Interviewer: The target is a lipocalin family protein from Ulvibacterium sp.

Target sequence: MKGNLFLFVFFVLLSCQNDSTQRNVPLTANLLHGSWQLIETYISPGGKTDWKPVENGNIFTFDNEGGFARTNTFKNTPNSAGTYDLNNNVLKITYTRDSKEEKENFIVQISENTMTLSPAGPIFCSEPCLYRYKRIN

Starting minibinder: QSLAQRYMNRLQERKPDDPHAQMLMSAIAVFEEEIGDPDDLEEFAREKLEEKGYENGEELLEAVEEFLDQQ

Folding the sequences together gives this model.
């Protein structure tokens, strides 16, 4: 009896293996993963304005490997795809266009079904400009 | 946690759906790296903030404090 109890306790202690090899992904990054469609914009010309609906808005997609893809909303503007980094609420994307590396930064506000982006360099709006997305998967 | 992140968190907590608060958070993010590794992208955005009259991160944070004190 005592020897069996000792072996049981020993196996229990050995089975308490941590997951330190697992990637340390912030909770915000987990919410970011998936696909999002632009549904509203808030673009102030100066002073208070209204959120305006967007039909057939662009799609922003983030995978769990640090890759993104973005459809554009303008004619003759190519889609973009590349890498992203999310540190707290600052999203940084990097992609290639016309053989040049492009970087775009955003402040992200995110919930289960809604993501709002605000440009944070090099594109910066001197009046509020916000892009609201809904989760589509 | 950095000073910039503390102010962004205060803006998010106090003014969660305010478009001006989100613009201020974006501005703070541009200035957060002014003492770090400067980037051509952040330098361009910084010039735009100076056009609005914010010459540095300290002046921006003072404006954020005034905004947060509004009702």
């Amino acid at each position: 009896m005592k020897g069996n109890l000792f072996l049981f306790v020993f196996f229990v202690l050995l089975s308490c293996q941590n997951d330190s090899t697992q990637r340390n992904v912030p909770l915000t990054a987990n919410l970011l993963h998936g696909s999002w469609q632009l549904i509203e914009t808030y673009i102030s010309p100066g002073g208070k304005t209204d959120w305006k609906p967007v039909e057939n808005g662009n799609i922003f997609t983030f995978d769990n490997e640090g890759g993104f893809a973005r459809t554009n909303t303008f004619k003759n503007t190519p889609n973009s795809a590349g890498t992203y980094d999310l540190n707290n609420n600052v999203l940084k994307i990097t992609y290639t266009r016309d053989s040049k590396e492009e970087k775009e930064n955003f402040i992200v506000q995110i919930s289960e079904n809604t993501m709002t982006l605000s440009p944070a360099g090099p594109i910066f709006c001197s009046e509020p400009c916000l892009y609201r997305y809904k989760r589509i998967n | 946690q950095s000073l910039a992140q503390r102010y962004m968190n205060r803006l998010q907590e106090r003014k969660p759906d305010d478009p001006h608060a989100q613009m201020l958070m974006s501005a703070i993010a541009v200035f957060e790296e002014e003492i770090g590794d400067p980037d051509d992208l952040e330098e361009f955005a910084r010039e735009k903030l100076e056009e609005k009259g914010y010459e540095n991160g300290e002046e921006l944070l003072e404006a954020v404090e005034e905004f947060l004190d509004q009702q």

All structures and binding effects here are computed and would need confirming by experiment.

In the first trial, does A4->Y/Q12->G/Q22->F in the binder affect binding?

Designer: It seems to: predicted binding weakens. These mutations lie in helices 1 and 2, but neither design docks reliably, so contacts cannot explain the drop.

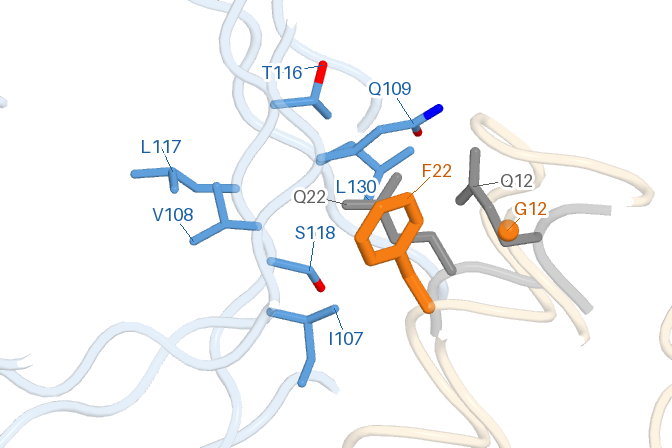
Q22->F and Q12->G, with old side chains gray, new ones orange, and target residues including I107, Q109 and L130 blue. Dashes in these pictures mark polar contacts in a single prediction; only those that persist from model to model count as bonds in the text.

Interviewer: Does M25->F/L41->E/K48->I improve affinity?

Designer: No, predicted affinity drops. Helix 2 gains a ring, while helix 3 gains a negative charge and loses a positive one. With no dependable pose, the cause is unclear.

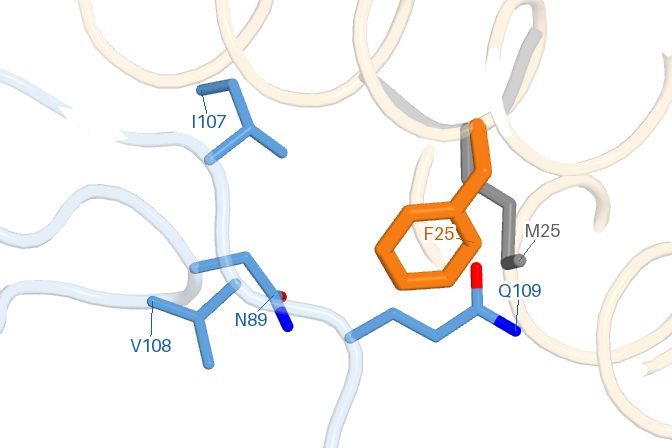
M25->F near target N89, I107 and Q109, with the old binder laid onto the new pose.

Interviewer: What verdict would you give M25->I alone?

Designer: Unfavourable; modelled binding goes down. A branched side chain replaces flexible methionine in helix 2, and there are still no trustworthy contacts to interpret.

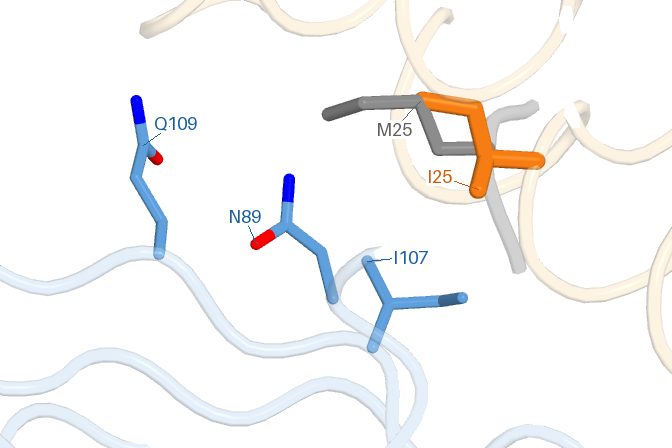
M25->I near target N89, I107 and Q109.

Interviewer: True or false: P19->W would favour binding.

Designer: False; it is predicted to disfavour binding. Trading proline for bulky tryptophan in helix 2 leaves the binder's placement uncertain and the loss unexplained.

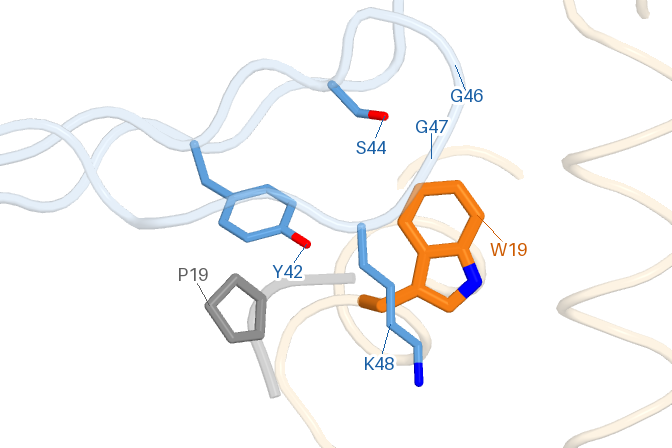
P19->W near target Y42, S44 and K48, with the old binder laid onto the new pose.

Interviewer: Would M25->R make it bind any differently?

Designer: Yes, more weakly in the prediction. A positive charge here yields no settled pose either, so the starting design remains the current lead.

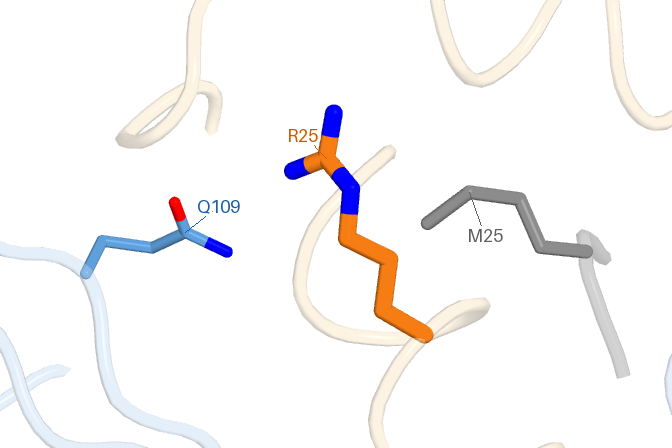
M25->R near target Q109, with the old binder laid onto the new pose.

Interviewer: Tell me whether A4->Y/K15->F/M23->L affects binding.

Designer: It seems to: predicted binding improves, and a defined pose appears. In helix 2, L23 rests against target E127 and P128, while the binder's Y4 in helix 1 and F15 in a loop make no lasting contact. That suggests leucine helps, though the trial doesn't isolate it. All three carry forward.

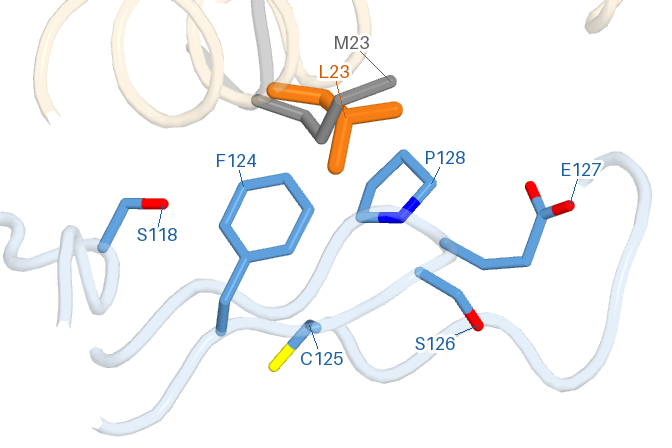
M23->L near target F124, E127 and P128.

Interviewer: Does N9->S improve affinity?

Designer: No, predicted affinity drops sharply. N9 in helix 1 only grazes target N88 and N89, yet with the shorter serine the pose becomes uncertain. So light a contact hardly explains so large a loss.

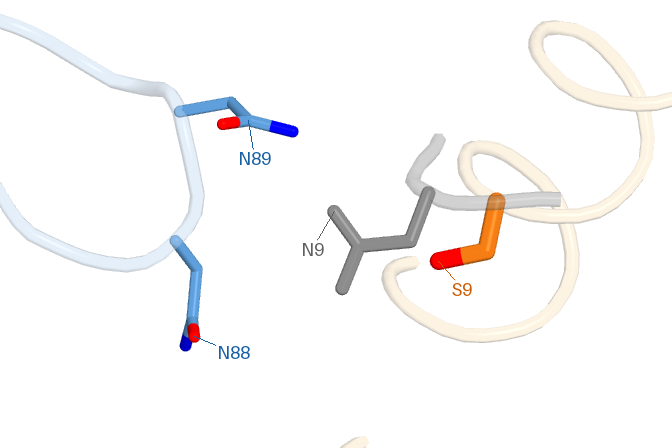
N9->S near target N88 and N89.

Interviewer: What is your verdict on Q5->F/P19->L/Q22->N?

Designer: Very unfavourable; computed binding falls steeply. In the current lead, Q5 hydrogen-bonds to target N88, P19 nestles against target Y42, P128 and L130, and Q22 also meets L130. The variant has no reliable placement. Phenylalanine's side chain cannot hydrogen-bond, and leucine may fit worse than compact proline, but the effects are inseparable.

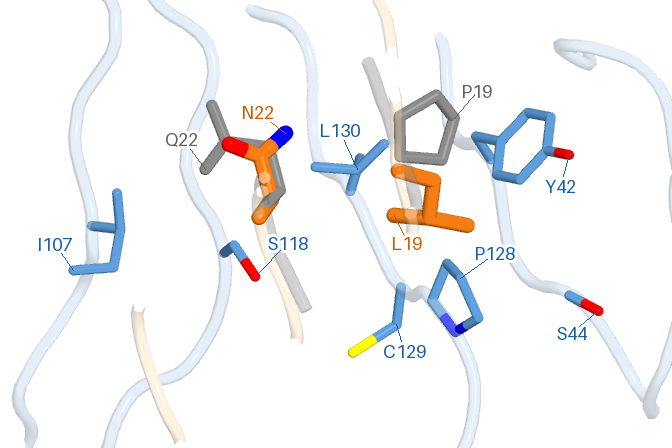
Q22->N and P19->L near target Y42, P128 and L130, with the variant laid onto the earlier pose.

Interviewer: True or false: Q12->G/L23->M/S26->I would favour binding.

Designer: False; it is predicted to disfavour binding heavily. Binder Q12 lies against target N89 and Q109 and hydrogen-bonds to the V108 backbone. Binder S26 bonds to target S118 and the P119 backbone. Glycine and isoleucine lack those polar side chains, which, along with replacing L23, may explain why the pose is lost.

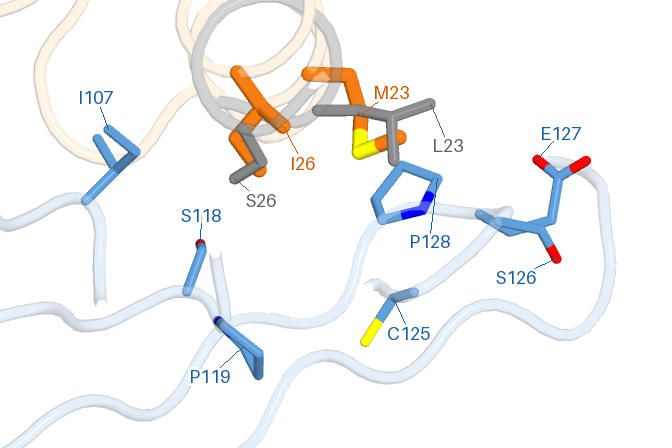
S26->I and L23->M near target S118, P119, E127 and P128.

Interviewer: Would N9->K bind any differently from the current lead?

Designer: Yes, more weakly by prediction, though the loss is smaller than with serine. The faint contact with target N88 and N89 gives way to uncertain docking. Both shorter and longer replacements fare worse, so asparagine may suit this polar loop.

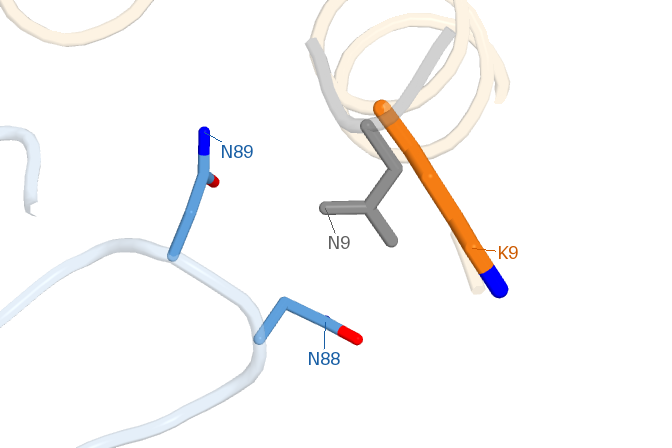
N9->K near target N88 and N89.

Interviewer: Tell me whether Q22->F alone affects binding.

Designer: It seems to: modelled binding improves. Where glutamine meets only target L130, the ring spans I107, Q109, T116, S118 and L130 on the target's strands. That broader packing probably outweighs the hydrogen bonds lost from binder Q5, S26 and Y54 to target N88, S118 and E127, respectively. F22 joins the current lead, although it belongs to a losing combination in the first trial.

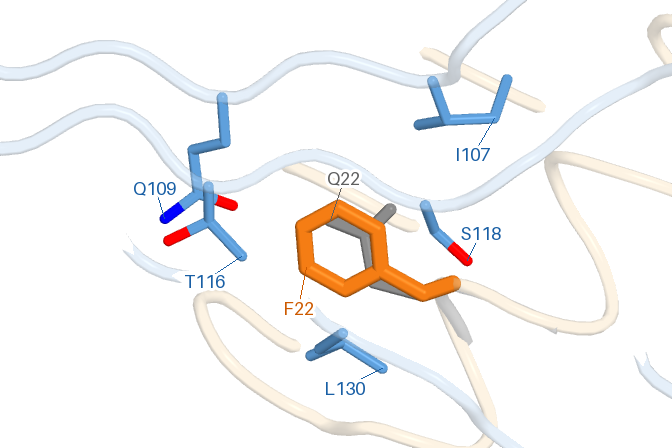
Q22->F near target I107, Q109, T116, S118 and L130.

Interviewer: Does M8->D improve affinity?

Designer: No, predicted affinity plunges. M8 in helix 1 leans on target V90, and with aspartate no clear pose survives. A short, charged side chain is probably a poor partner for that hydrophobic valine.

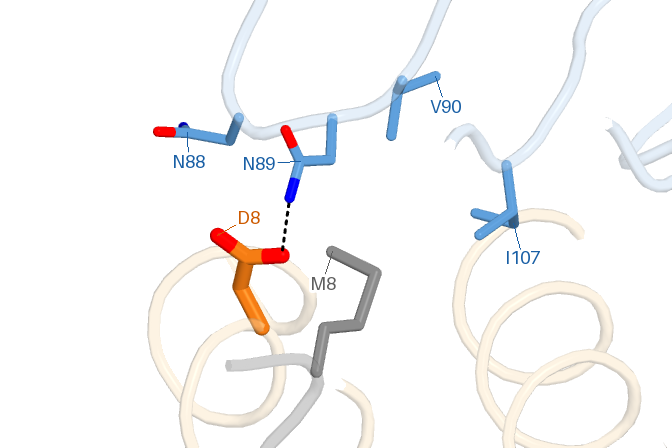
M8->D near target N88, N89, V90 and I107.

Interviewer: What verdict would you give P16->K/E33->F/K52->Q?

Designer: Strongly unfavourable; expected binding goes far down. Beforehand, the binder's loop residue P16 brushes target Q109, its E33 brushes target K92 and N105, and its K52 has no stable partner. Those sparse contacts don't explain why docking becomes unreliable; altered loop stiffness or charge might contribute.

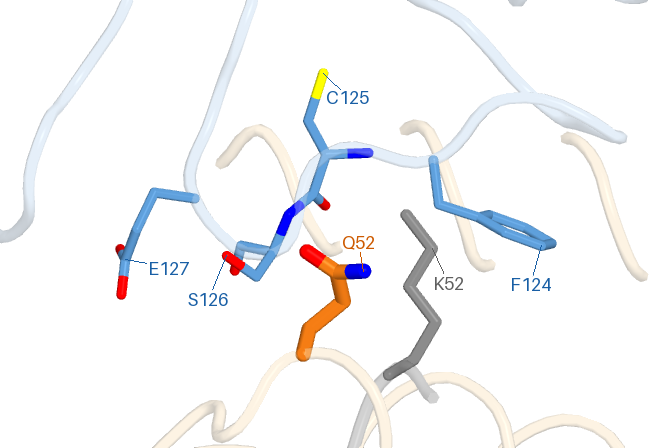
K52->Q near target F124, S126 and E127, with the variant laid onto the earlier pose.

Interviewer: True or false: D17->S/P19->M/L23->E would favour binding.

Designer: False; predicted binding is much weaker, with no settled pose. D17, in a binder loop, hydrogen-bonds to target Q109 and forms a salt bridge with R132 that serine cannot make. The packing of binder P19 is also at risk, and E23 could repel target E127. Any of these may contribute.

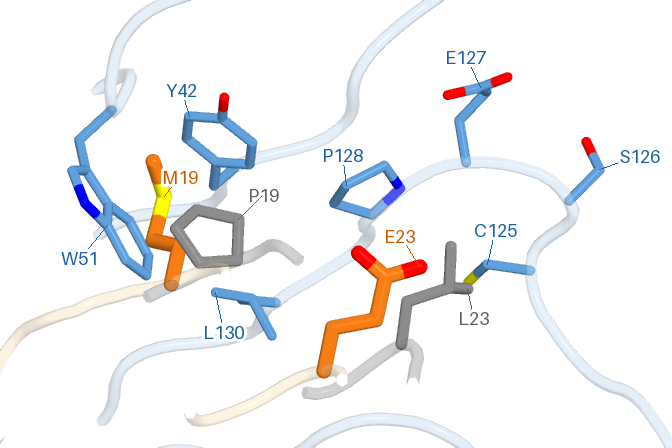
P19->M and L23->E near target Y42, E127, P128 and L130.

Interviewer: Would M8->Q/S26->N/E33->Y change binding?

Designer: Yes, it is modelled to bind far more weakly. Glutamine makes the partner of target V90 polar, asparagine enlarges the residue against target A120, and tyrosine removes a negative charge near target K92. The pose becomes uncertain, and no single mutation can take the blame.

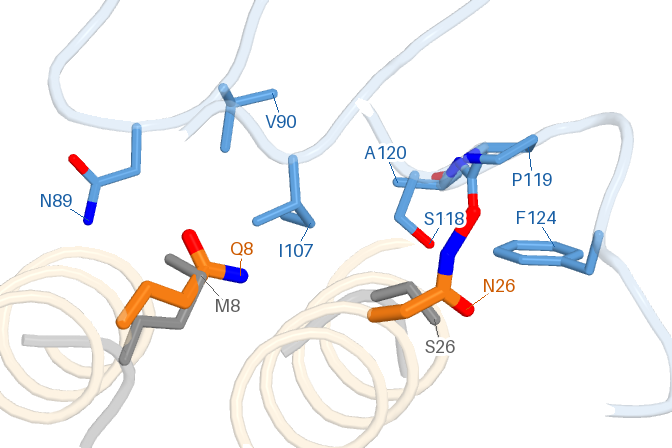
S26->N and M8->Q near target V90, S118, A120 and F124.

Interviewer: Tell me whether F22->H/M25->A/E33->R affects binding.

Designer: It seems to: computed binding weakens greatly, and docking is unresolved. Histidine is more polar than the ring covering the target's strands, alanine probably cannot reach target I107 as methionine does, and arginine may repel target K92. These remain inferences from a combined change.

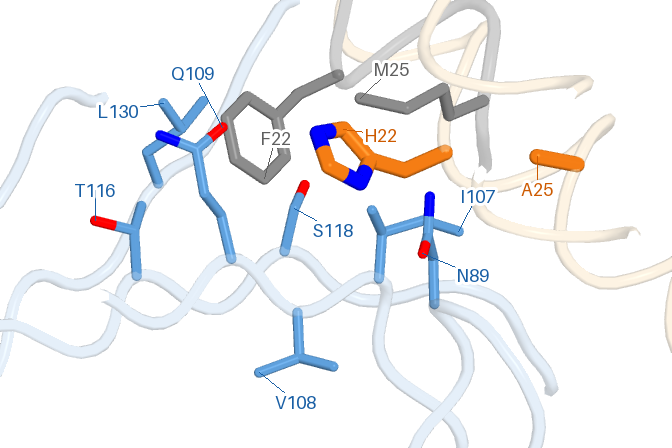
F22->H and M25->A near target I107, Q109 and L130, with the variant laid onto the earlier pose.

Interviewer: Does L23->K improve affinity?

Designer: Yes, predicted affinity improves. Lysine keeps leucine's contacts with target E127 and P128 and adds F124 and S126, while binder Q1 now touches target N88. Its long chain may lie along the loop, with its charge suiting E127, though no salt bridge is modelled. K23 enters the current lead.

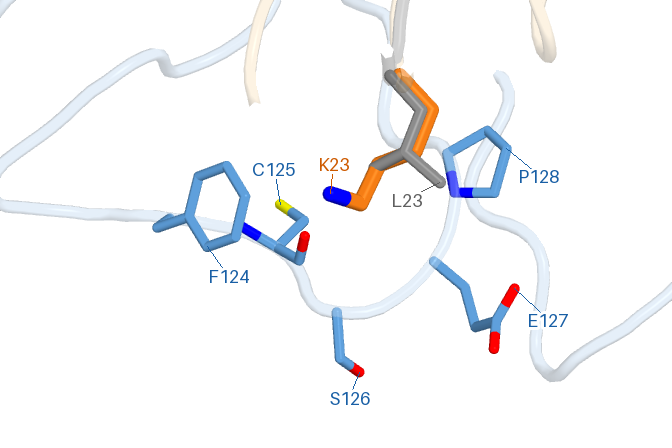
L23->K near target F124, S126, E127 and P128.

Interviewer: What is your verdict on K23->L/I35->G/K48->Y?

Designer: Favourable; predicted binding goes up, and all three are kept. Leucine now touches the same target residues as lysine. Binder position 35, in a loop, still makes no steady contact, while Y48 in helix 3 newly skims target F124. Binder Q5, S26 and Y54 again hydrogen-bond to target N88, S118 and E127, Q5 through backbone, while Q1 loses its packing. The binder may be seated differently, so this doesn't show that leucine beats lysine.

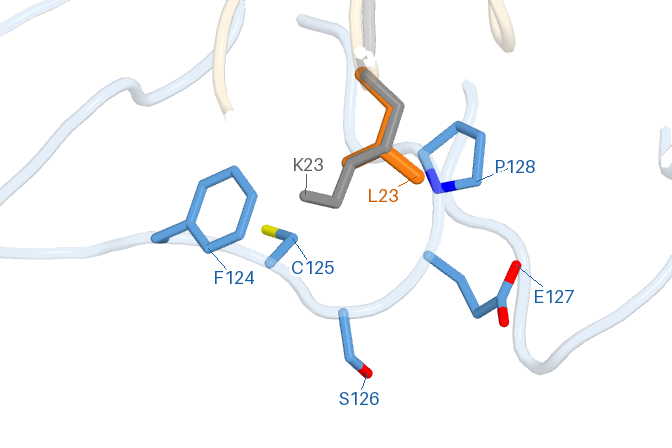
K23->L near target F124, S126, E127 and P128, with the old binder laid onto the new pose.

Interviewer: Which design is best overall?

Designer: That one, predicted to bind far better than the start, with a confidently modelled interface. It carries A4->Y/K15->F/Q22->F/M23->L/I35->G/K48->Y.

Its sequence: QSLYQRYMNRLQERFPDDPHAFLLMSAIAVFEEEGGDPDDLEEFAREYLEEKGYENGEELLEAVEEFLDQQ

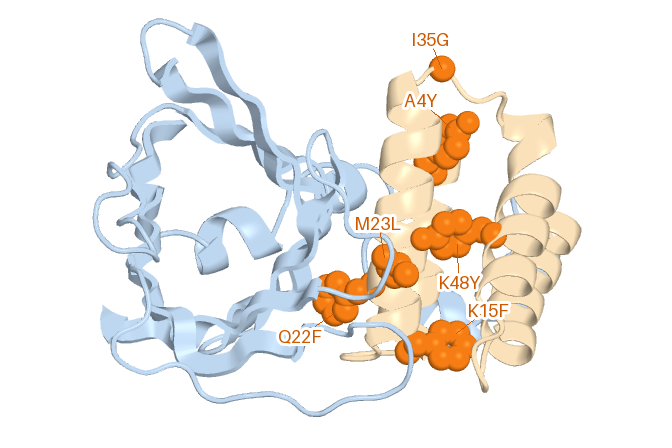
The whole final complex, with the target pale blue, the binder pale orange, and side chains differing from the start as orange spheres.

Interviewer: What does this target want from a binder?

Designer: The predictions favour a largely hydrophobic face on helix 2. That means proline at 19 against target Y42, P128 and L130, phenylalanine at 22 across the strands, and methionine at 25 on target I107. Leucine or lysine at 23 suits the target's F124 to P128 loop, with binder A27 and V30 also covering F124. A small, polar serine at 26 bonds to target S118 and P119.

Polar partners surround that face. Binder Q1, Q5, N9 and Q12 hydrogen-bond along target N87 to N89. Binder D17, E33 and K52 form salt bridges with target R132, K92 and E127, respectively, and binder Y54 also bonds to E127.

Taken singly, the predictions argue against aspartate at binder position 8, serine or lysine at 9, tryptophan at 19, and isoleucine or arginine at 25. Combined mutations suggest, less firmly, avoiding like charges near target E127 or K92, and keeping the polar side chains at binder positions 12, 17 and 26.